Biochemist: The target is LAMTOR5, a Ragulator complex protein. None of the binders we discuss has been made or tested; the structures and the binding effects are all computed predictions.
Target sequence: METTLEQHLEDTMKNPSIVGVLCTDSQGLNLGCRGTLSDEHAGVISVLAQQAAKLTSDPTDIPVVCLESDSGNVMIQKHDGITVAVHKMAS
Starting antibody Fv, VH and VL, each numbered sequentially: VH: EVQLVQSGAEVKKPGSSVKVSCKASGYTITRTFLHWVRQAPGQSLEWIGYINPLKDSTDYNQKFKNRATLTVDNPTNTAYMELSSLRSEDTAFYYCVNPAARNHYWGQGTLVTVSS VL: DIQLTQSPSTLSASVGDRVTITCRASESLSEFPFNYLTWFQQKPGKAPKLLMYAADQLASGVPSRFSGSGSGTEFTLTISSLQPDDFATYYCQQDYGALWSFGQGTKVEVK

Here is the predicted structure of the unmutated complex.
Amino acid sequence: METTLEQHLEDTMKNPSIVGVLCTDSQGLNLGCRGTLSDEHAGVISVLAQQAAKLTSDPTDIPVVCLESDSGNVMIQKHDGITVAVHKMAS
Amino acid sequence: EVQLVQSGAEVKKPGSSVKVSCKASGYTITRTFLHWVRQAPGQSLEWIGYINPLKDSTDYNQKFKNRATLTVDNPTNTAYMELSSLRSEDTAFYYCVNPAARNHYWGQGTLVTVSS
Amino acid sequence: DIQLTQSPSTLSASVGDRVTITCRASESLSEFPFNYLTWFQQKPGKAPKLLMYAADQLASGVPSRFSGSGSGTEFTLTISSLQPDDFATYYCQQDYGALWSFGQGTKVEVK
Repeated sequence: METTLEQHLEDTMKNPSIVGVLCTDSQGLNLGCRGTLSDEHAGVISVLAQQAAKLTSDPTDIPVVCLESDSGNVMIQKHDGITVAVHKMAS
Repeated sequence: EVQLVQSGAEVKKPGSSVKVSCKASGYTITRTFLHWVRQAPGQSLEWIGYINPLKDSTDYNQKFKNRATLTVDNPTNTAYMELSSLRSEDTAFYYCVNPAARNHYWGQGTLVTVSS
Repeated sequence: DIQLTQSPSTLSASVGDRVTITCRASESLSEFPFNYLTWFQQKPGKAPKLLMYAADQLASGVPSRFSGSGSGTEFTLTISSLQPDDFATYYCQQDYGALWSFGQGTKVEVK
């Protein structure tokens, strides 16, 4: 599992529909990013995921925050203390 | 309101070419993927390819790669699908599709009939 | 090329029945956090209508009696209580890497 984060970022970006990816820890520290998502987004993405998790009553039901627009979406999910954001172009 | 309006039905002879237009309104056609799909009468759906004007890229179903050409004309907000070397098995309804995030927008379809 | 195979090809059912349609992919359509599987409904003489996206998300205006599930290579569409408006052909579709392919379709017809 060592170095798997950088490999996951690279694998995610291989999909032509994916134009950005960012991973952050529970404190908003940028753990890695590519494309349209960068350092400046890490804190906001972390906060959005944390607040969304408070809206579900079942801790095993991990919500996905989806910011949808005409051209695509940004999907954010917290998983095992790491928050992942993926910017997918509508395809 | 997003709409895709396609050109009218065409009757073609084997060996010729057809060019179907797809005029977009309610959005700028160069900002999204646009797909082309066909369906022969009574048959399943078949993907032809996509054009992504943002990255100036196209990709095609391997079956059509040497015969299909997808283009966009920015001033008229119109996409085109050209299929050459037509055969009778190319008789189908041809659709342009905008795959928006929560809803797809489909053109009304263009019947292309290939017969001698 | 990712191949999609639907089962059954034809299904006879009555209003009120629970209907399940399966779509199997030759390769995984799951790449966290996305499932790259879509369901369409098509009635004769009409363009396909988006029903489900991301395997389990209802498209706009689709009744809650429709639900989707699955991951990896196997996905299902379920109609909990079939209505007269639901007699149609259903297609699964994958969009991994913006490359589309469709299942062969499942026709749901009156018993």
This Fv is the first template. How does VH F33G, in CDR-H1, look for binding?

Structural biologist: Poor; binding is predicted to deteriorate, so the template stays as it is. Phe33 packs on Met89 and Ser91 of the target. With Gly33, the model no longer places this residue confidently against LAMTOR5. Glycine has no side chain, so the loss of the aromatic contact is a likely reason.

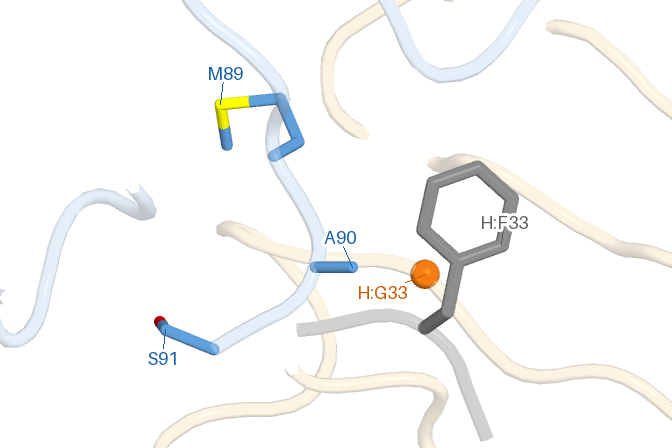
VH F33G, with the old side chain in gray, the new residue in orange and target residues Met89, Ala90 and Ser91 in blue. Dashes in these pictures mark polar contacts in a single prediction; the description keeps to bonds found in a majority of the models.

Biochemist: Can I order VH A100G + VL A98S, one replacement in CDR-H3 and one in CDR-L3, without worrying about losing binding?

Structural biologist: Yes, binding is predicted to hold steady, though with no gain to justify changing the template. VH Ala100 sits only marginally near the target's Asp70 and Ala90, and Gly100 does the same. VL Ala98 is just within reach of Asn15, Ser17 and Ser91, whereas Ser98 packs on Pro16. Elsewhere, VH Ala101 now packs on Gly72, and the backbone of VL Asp95 hydrogen-bonds to Asn15. Both replacements swap one small side chain for another, which probably explains the modest effect.

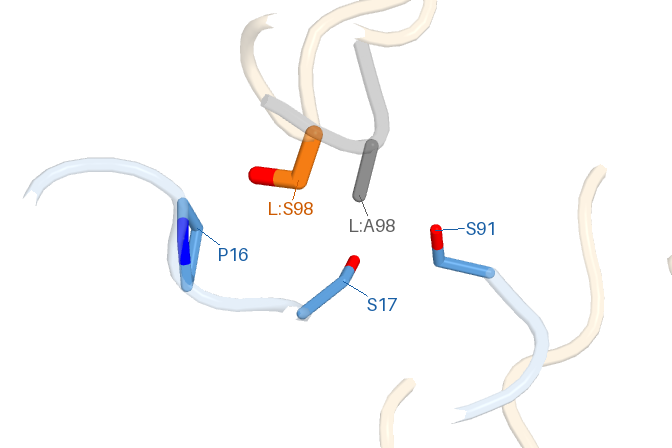
VL A98S, drawn with target residues Pro16, Ser17 and Ser91.

Biochemist: VH R102K, in CDR-H3: good idea or bad idea for binding?

Structural biologist: Neither, really. Predicted binding holds steady, and Arg102 stays in the template. Arg102 packs on the target's Glu68 and forms a salt bridge with it, and Lys102 keeps both contacts. Either side chain brings the positive charge that an acidic partner favors, which fits the flat result.

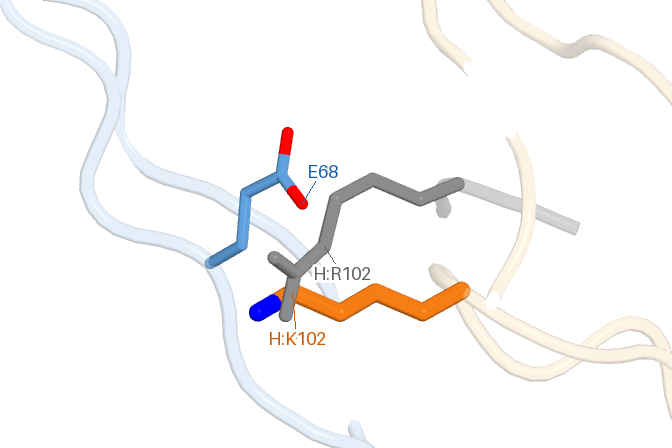
VH R102K, drawn with target residue Glu68.

Biochemist: How does VL F32W, in CDR-L1, look for binding?

Structural biologist: Promising: binding is predicted to improve, and Trp32 joins the template. Phe32 packs on the target's Gln77 and His79. Trp32 keeps the packing on Gln77 and adds a hydrogen bond to it, but gives up His79. Three contacts also appear elsewhere: VH Ala101 packs on Asp70, VL Phe34 packs on Ile18, and VL Asp95 hydrogen-bonds to Ser91. Tryptophan is aromatic yet can hydrogen-bond, a plausible match for glutamine.

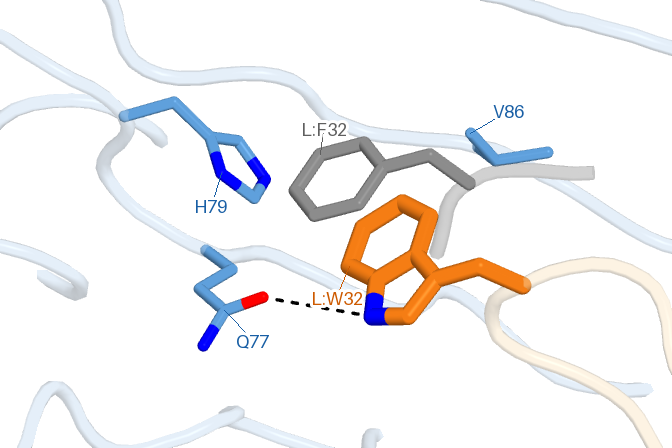
VL F32W, drawn with target residues Gln77, His79 and Val86.

Biochemist: Can I order VL P33T + Y96G, in CDR-L1 and CDR-L3, without worrying about losing binding?

Structural biologist: No, binding likely drops, and the predicted loss is large. The template is unchanged. Pro33 packs on the target's Met75, while Tyr96 comes only marginally close to Asn15. In the variant, neither Thr33 nor Gly96 is placed with confidence. Y96G removes a whole aromatic side chain, which may matter, but those slight contacts don't explain so large a fall. Nor can the pair tell us which replacement is responsible.

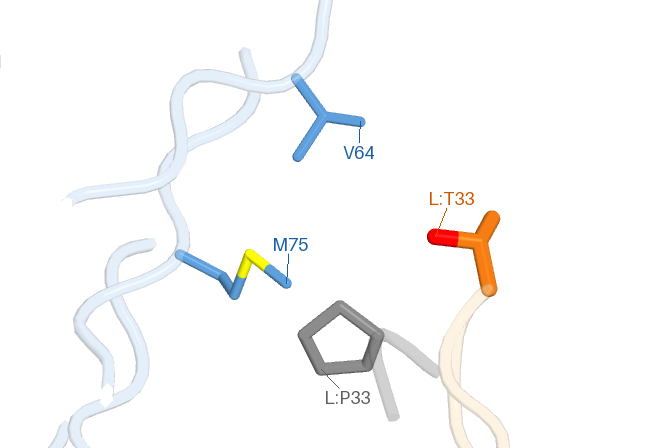
VL P33T, with the variant laid onto the earlier design's pose and target residues Val64 and Met75 drawn.

Biochemist: VH A101T, in CDR-H3: good idea or bad idea for binding?

Structural biologist: Good idea; predicted affinity rises, and Thr101 joins Trp32 in the template. Ala101 already packs on the target's Asp70 and shares a backbone-to-backbone hydrogen bond with it. Thr101 keeps both contacts and also packs on Glu68. Its side chain hydrogen-bonds to the backbone of Ser69, Asp70 and Gly72. The added hydroxyl is the likely source of the gain, since alanine's side chain cannot hydrogen-bond at all.

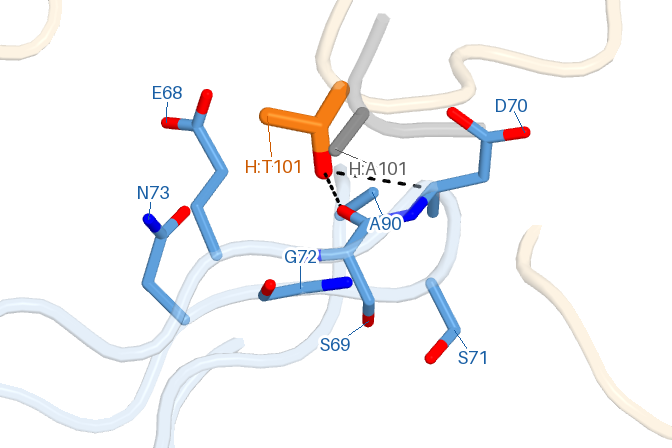
VH A101T, drawn with target residues Glu68, Ser69, Asp70, Ser71, Gly72, Asn73 and Ala90.

Biochemist: How does VL F34L, in CDR-L1, look for binding?

Structural biologist: Poor; binding is predicted to deteriorate, and Phe34 stays. It packs on Ile18, Met75, Val86 and Lys88 of the target, and Leu34 retains only Met75. VH Asn52 gains packing on Met89. Against that, VH Thr101 loses its hydrogen bond to the backbone of Gly72, VL Trp32 loses Val84, and VL Pro33 loses Val86. Leucine gives up the aromatic ring and offers no polar group in return, which may be why it does badly.

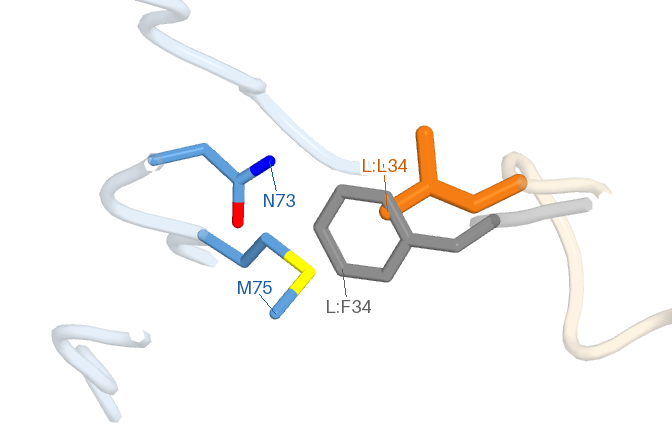
VL F34L, with the old binder laid onto the new pose and target residues Asn73 and Met75 drawn.

Biochemist: Can I order VH N52F + VL F34Q, in CDR-H2 and CDR-L1, without worrying about losing binding?

Structural biologist: Yes, binding is predicted to hold steady, but the template doesn't change. VH Asn52 only grazes the target's Met89, whereas Phe52 packs on Val19 and Met89. VL Gln34 packs on Lys88 alone, giving up Ile18, Met75 and Val86. VH Lys55 gains hydrogen bonds to the backbone of Met13 and Asn15, and VL Trp32 gains packing on Met75. VL Pro33 loses Val86, and the backbone of VL Ala98 loses its hydrogen bond to Ser17. Gains and losses may offset each other, but the pair doesn't reveal what either replacement does alone.

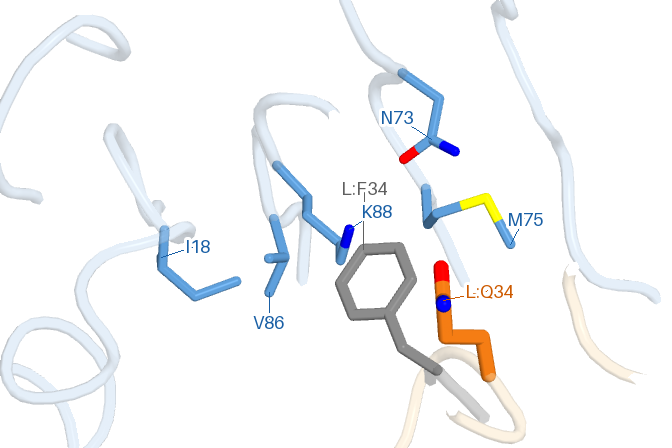
VL F34Q, drawn with target residues Ile18, Asn73, Met75, Val86 and Lys88.

Biochemist: VH F33R + VL D95Y, in CDR-H1 and CDR-L3: good idea or bad idea for binding?

Structural biologist: Bad idea; predicted binding drops, and neither replacement is kept. In this template VH Phe33 packs on the target's Pro16, Met89 and Ser91. Arg33 keeps Met89 and hydrogen-bonds to Ser17 and to the backbone of Pro16 and Ala90. VL Asp95 has a salt bridge with Lys88, plus a hydrogen bond to Ser91 and packing on it; Tyr95 keeps only the packing.

Elsewhere, VH Asn52 gains Met89, VH Leu54 gains Val19, and VH Lys55 gains a hydrogen bond to the backbone of Met13. VH Thr101 loses its side-chain bond to the backbone of Asp70, and VL Trp32 loses both contacts with Gln77. Tyrosine lacks the negative charge that pairs with Lys88, one possible reason, but the blame can't be divided.

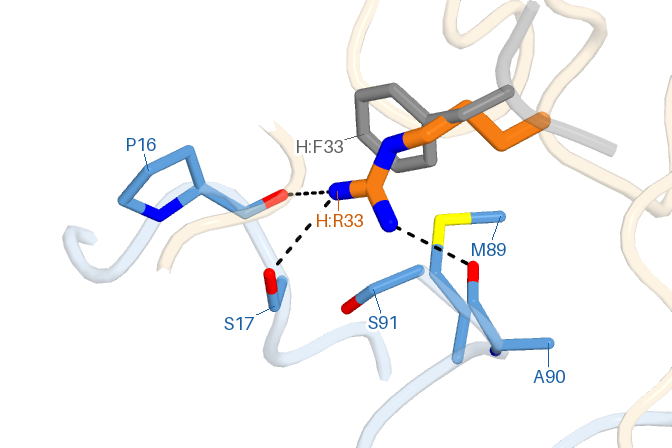
VH F33R, drawn with target residues Pro16, Ser17, Met89, Ala90 and Ser91.

Biochemist: How does VH N52F + A100T, in CDR-H2 and CDR-H3, look for binding?

Structural biologist: Promising: binding is predicted to improve, and both replacements enter the template. Asn52 barely reaches the target's Met89, while Phe52 packs on Val19. Ala100 packs on Asp70, but Thr100 is only marginally near Asp70 and Ala90. Around them, VH Tyr50 and Lys55 gain packing on Pro16, and Lys55 hydrogen-bonds to the backbone of Met13. VH Phe33 loses Met89, VH Arg102 loses a salt bridge with Asp70, and the backbone of VL Ala98 loses its bond to Ser17. Phenylalanine's greasy ring suits Val19, which may help, but the gain belongs to the pair.

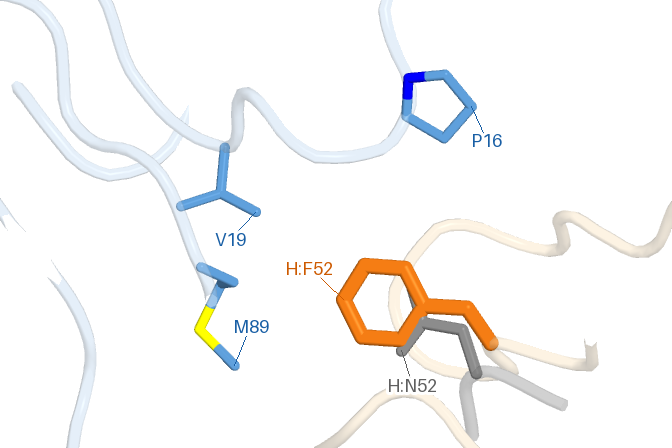
VH N52F, drawn with target residues Pro16, Val19 and Met89.

Biochemist: Can I order VH T28N, in CDR-H1, without worrying about losing binding?

Structural biologist: Yes, binding is predicted to hold steady, and the template keeps Thr28. Neither Thr28 nor Asn28 has a lasting contact with LAMTOR5. One polar residue replaces another away from the interface, so a flat result is unsurprising.

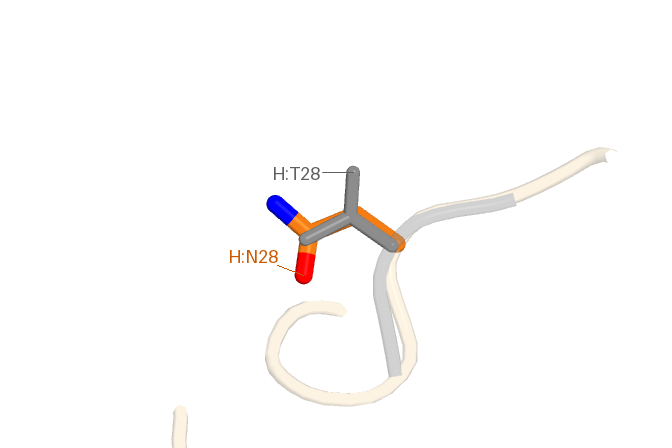
VH T28N, with no target residue close enough to be drawn.

Biochemist: VH F33H + R102K, in CDR-H1 and CDR-H3: good idea or bad idea for binding?

Structural biologist: Bad idea; binding is predicted to drop a long way, and the template stands. Phe33 now packs on the target's Pro16, Ser17 and Ser91, and His33 keeps only Ser91. Lys102 preserves both the packing and the salt bridge with Glu68. Nearby, VH Tyr50 loses Pro16, VH Phe52 loses Val19, and VH Lys55 loses its bond to the backbone of Met13. Histidine is smaller and more polar than phenylalanine, so it may fill this spot poorly. R102K alone was neutral in an earlier template, which points toward His33 without proving it.

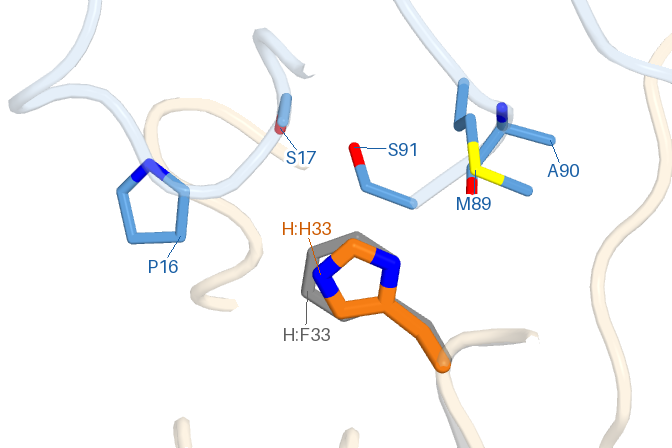
VH F33H, drawn with target residues Pro16, Ser17, Met89, Ala90 and Ser91.

Biochemist: How does VL P33K, in CDR-L1, look for binding?

Structural biologist: Unremarkable, with predicted binding unchanged, so Pro33 remains. Pro33 packs on the target's Met75, and Lys33 finds no stable partner. VH Lys55 gains Val19, and VH Thr100 both packs on Asp70 and hydrogen-bonds to it. VH Pro99 loses Ala90, while VL Trp32 loses its hydrogen bond to Gln77 and its packing on His79. The new contacts may make up for the lost ones.

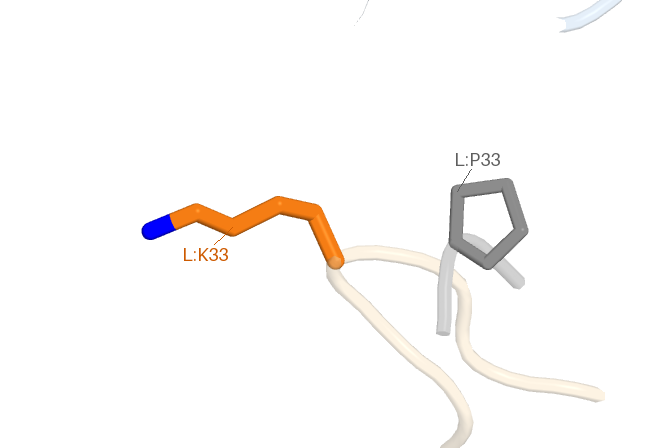
VL P33K, with the old binder laid onto the new pose and no target residue close enough to be drawn.

Biochemist: Can I order VH F33Y + Y50F, in CDR-H1 and CDR-H2, without worrying about losing binding?

Structural biologist: No, binding likely drops, and the template keeps Phe33 and Tyr50. Tyr33 hydrogen-bonds to the backbone of the target's Pro16 and packs on Ser91, but no longer packs on Pro16 or Ser17. Tyr50 packs on Pro16; Phe50 has no steady contact. VH Phe52 also loses Val19, and VH Lys55 loses both Pro16 and the backbone of Met13. The one gain is a hydrogen bond from the backbone of VL Ala98 to Ser17. Each replacement differs from the original by a single hydroxyl, yet the packing here thins out. Which of them matters more is unresolved.

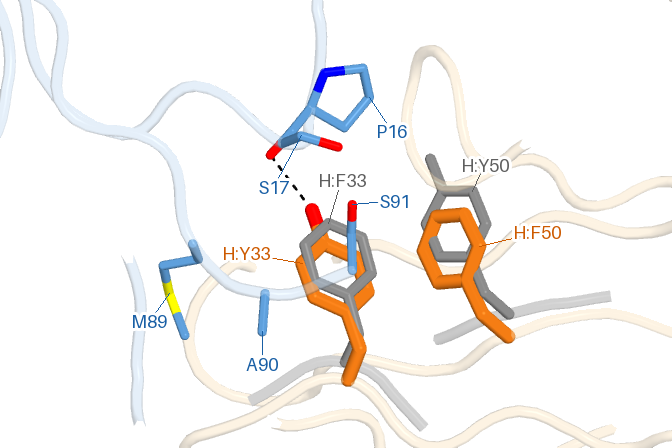
VH F33Y + Y50F, drawn with target residues Pro16, Ser17, Met89, Ala90 and Ser91.

Biochemist: VL W32F, in CDR-L1: good idea or bad idea for binding?

Structural biologist: Neither, really. Predicted binding holds steady, and Trp32 stays. Trp32 hydrogen-bonds to the target's Gln77 and packs on Gln77, His79 and Val84. Phe32 packs on Val64 and Gln77. VH Thr100 gains packing and a hydrogen bond with Asp70, and VH Arg102 gains a side-chain bond to the backbone of Glu68. VH Pro99 loses Ala90, VL Phe34 loses Ile18, and VL Tyr36 loses its hydrogen bond to Asn15. Both side chains are aromatic, which may be enough here. Tryptophan's earlier predicted advantage seems to depend on the rest of the template.

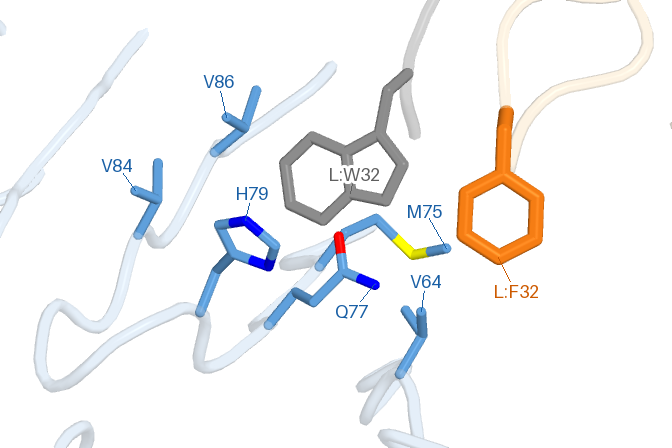
VL W32F, drawn with target residues Val64, Met75, Gln77, His79, Val84 and Val86.

Biochemist: How does VH F33W, in CDR-H1, look for binding?

Structural biologist: Poor; binding is predicted to deteriorate, and Phe33 is retained. Trp33 itself loses nothing: it packs on the target's Pro16, Ser17 and Ser91 as Phe33 does, and adds Met89. VL Tyr96 gains packing on Asn15, and the backbones of VL Gly97 and Ala98 gain hydrogen bonds to Asn15 and Ser17. But VH Tyr50 loses Pro16, VH Phe52 loses Val19, and VH Lys55 loses the backbone of Met13. The bulkier ring may disturb its CDR-H2 neighbors.

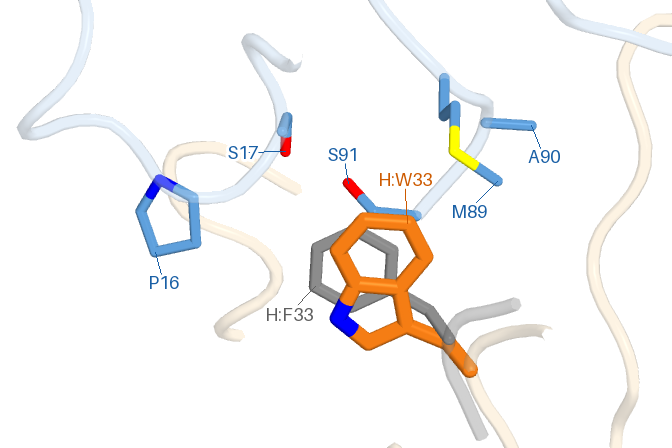
VH F33W, drawn with target residues Pro16, Ser17, Met89, Ala90 and Ser91.

Biochemist: Can I order VL P33K + F34Q, both in CDR-L1, without worrying about losing binding?

Structural biologist: Yes, binding is predicted to improve, and both replacements enter the template. Pro33 packs on the target's Met75. Lys33 instead forms a salt bridge with Asp61, hydrogen-bonds to the backbone of Ile62 and packs on Val64. Phe34 packs on Ile18, Met75, Val86 and Lys88, whereas Gln34 only skims Cys66 and Met75.

VH Phe33 regains Met89, and VH Thr100 packs on Asp70 and hydrogen-bonds to it. VH Lys55 loses Pro16, VH Pro99 loses Ala90, and VL Trp32 loses its hydrogen bond to Gln77. Lysine's charge suits Asp61, a likely contributor. Yet P33K alone was neutral and made no such contact, so the benefit may need both replacements. F34Q alone is untested.

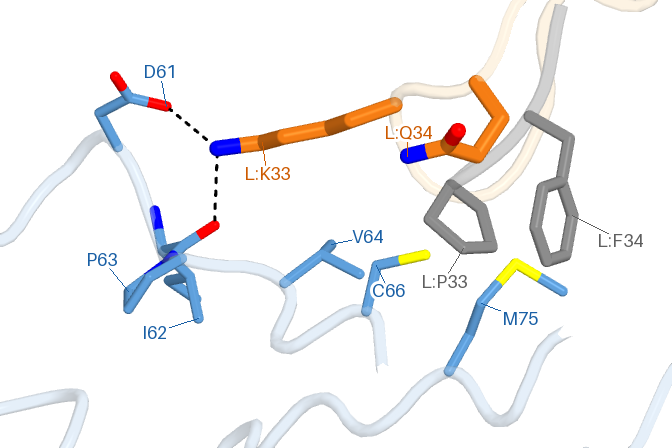
VL P33K + F34Q, with the old binder laid onto the new pose and target residues Asp61, Ile62, Pro63, Val64, Cys66 and Met75 drawn.

Biochemist: Which design stands as the overall best, and how does it compare with the start?

Structural biologist: It is the template carrying VH N52F, A100T and A101T with VL F32W, P33K and F34Q. Its binding is predicted to be far better than the starting design's, and its interface is modelled with confidence.
Best design, VH and VL: VH: EVQLVQSGAEVKKPGSSVKVSCKASGYTITRTFLHWVRQAPGQSLEWIGYIFPLKDSTDYNQKFKNRATLTVDNPTNTAYMELSSLRSEDTAFYYCVNPTTRNHYWGQGTLVTVSS VL: DIQLTQSPSTLSASVGDRVTITCRASESLSEWKQNYLTWFQQKPGKAPKLLMYAADQLASGVPSRFSGSGSGTEFTLTISSLQPDDFATYYCQQDYGALWSFGQGTKVEVK

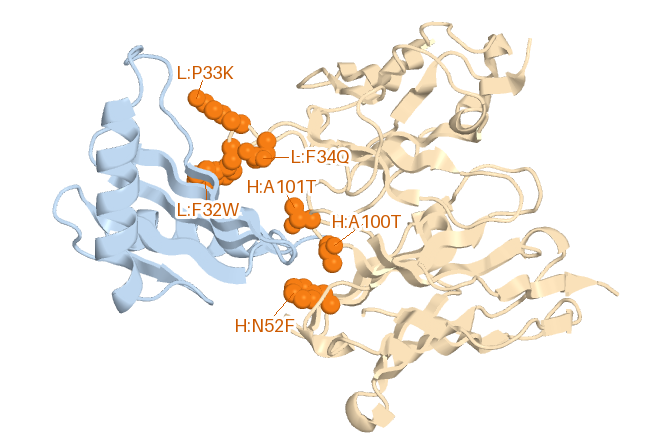
The whole final complex, with the target in pale blue, the binder in pale orange and the side chains that differ from the start as orange spheres.

Biochemist: So what does LAMTOR5 want from a binder at this site?

Structural biologist: The predictions favor phenylalanine at VH 33, against Pro16, Ser17, Met89 and Ser91 of the target. Glycine and tryptophan each look worse alone, and arginine, histidine and tyrosine look worse in pairs. Keeping Tyr50 beside it seems prudent, though Y50F was never tested alone.

At VH 101, a small side chain with a hydroxyl is favored: threonine reaches the target backbone from Ser69 to Gly72. VH 102 wants a positive charge for Glu68, and lysine does about as well as arginine. Phe52 and Thr100 are favored as a pair, with Phe52 resting on Val19.

In VL, position 32 wants an aromatic residue. Tryptophan helped early on, but phenylalanine matches it in a later template. Lys33 and Gln34 are favored together, with Lys33 answering Asp61. Leu34 is best avoided, at least where Phe34 was the alternative, and so is the P33T + Y96G pair. Asp95 is worth keeping as a precaution, since D95Y was tried only alongside F33R. VH 28 appears tolerant, so effort is better spent elsewhere.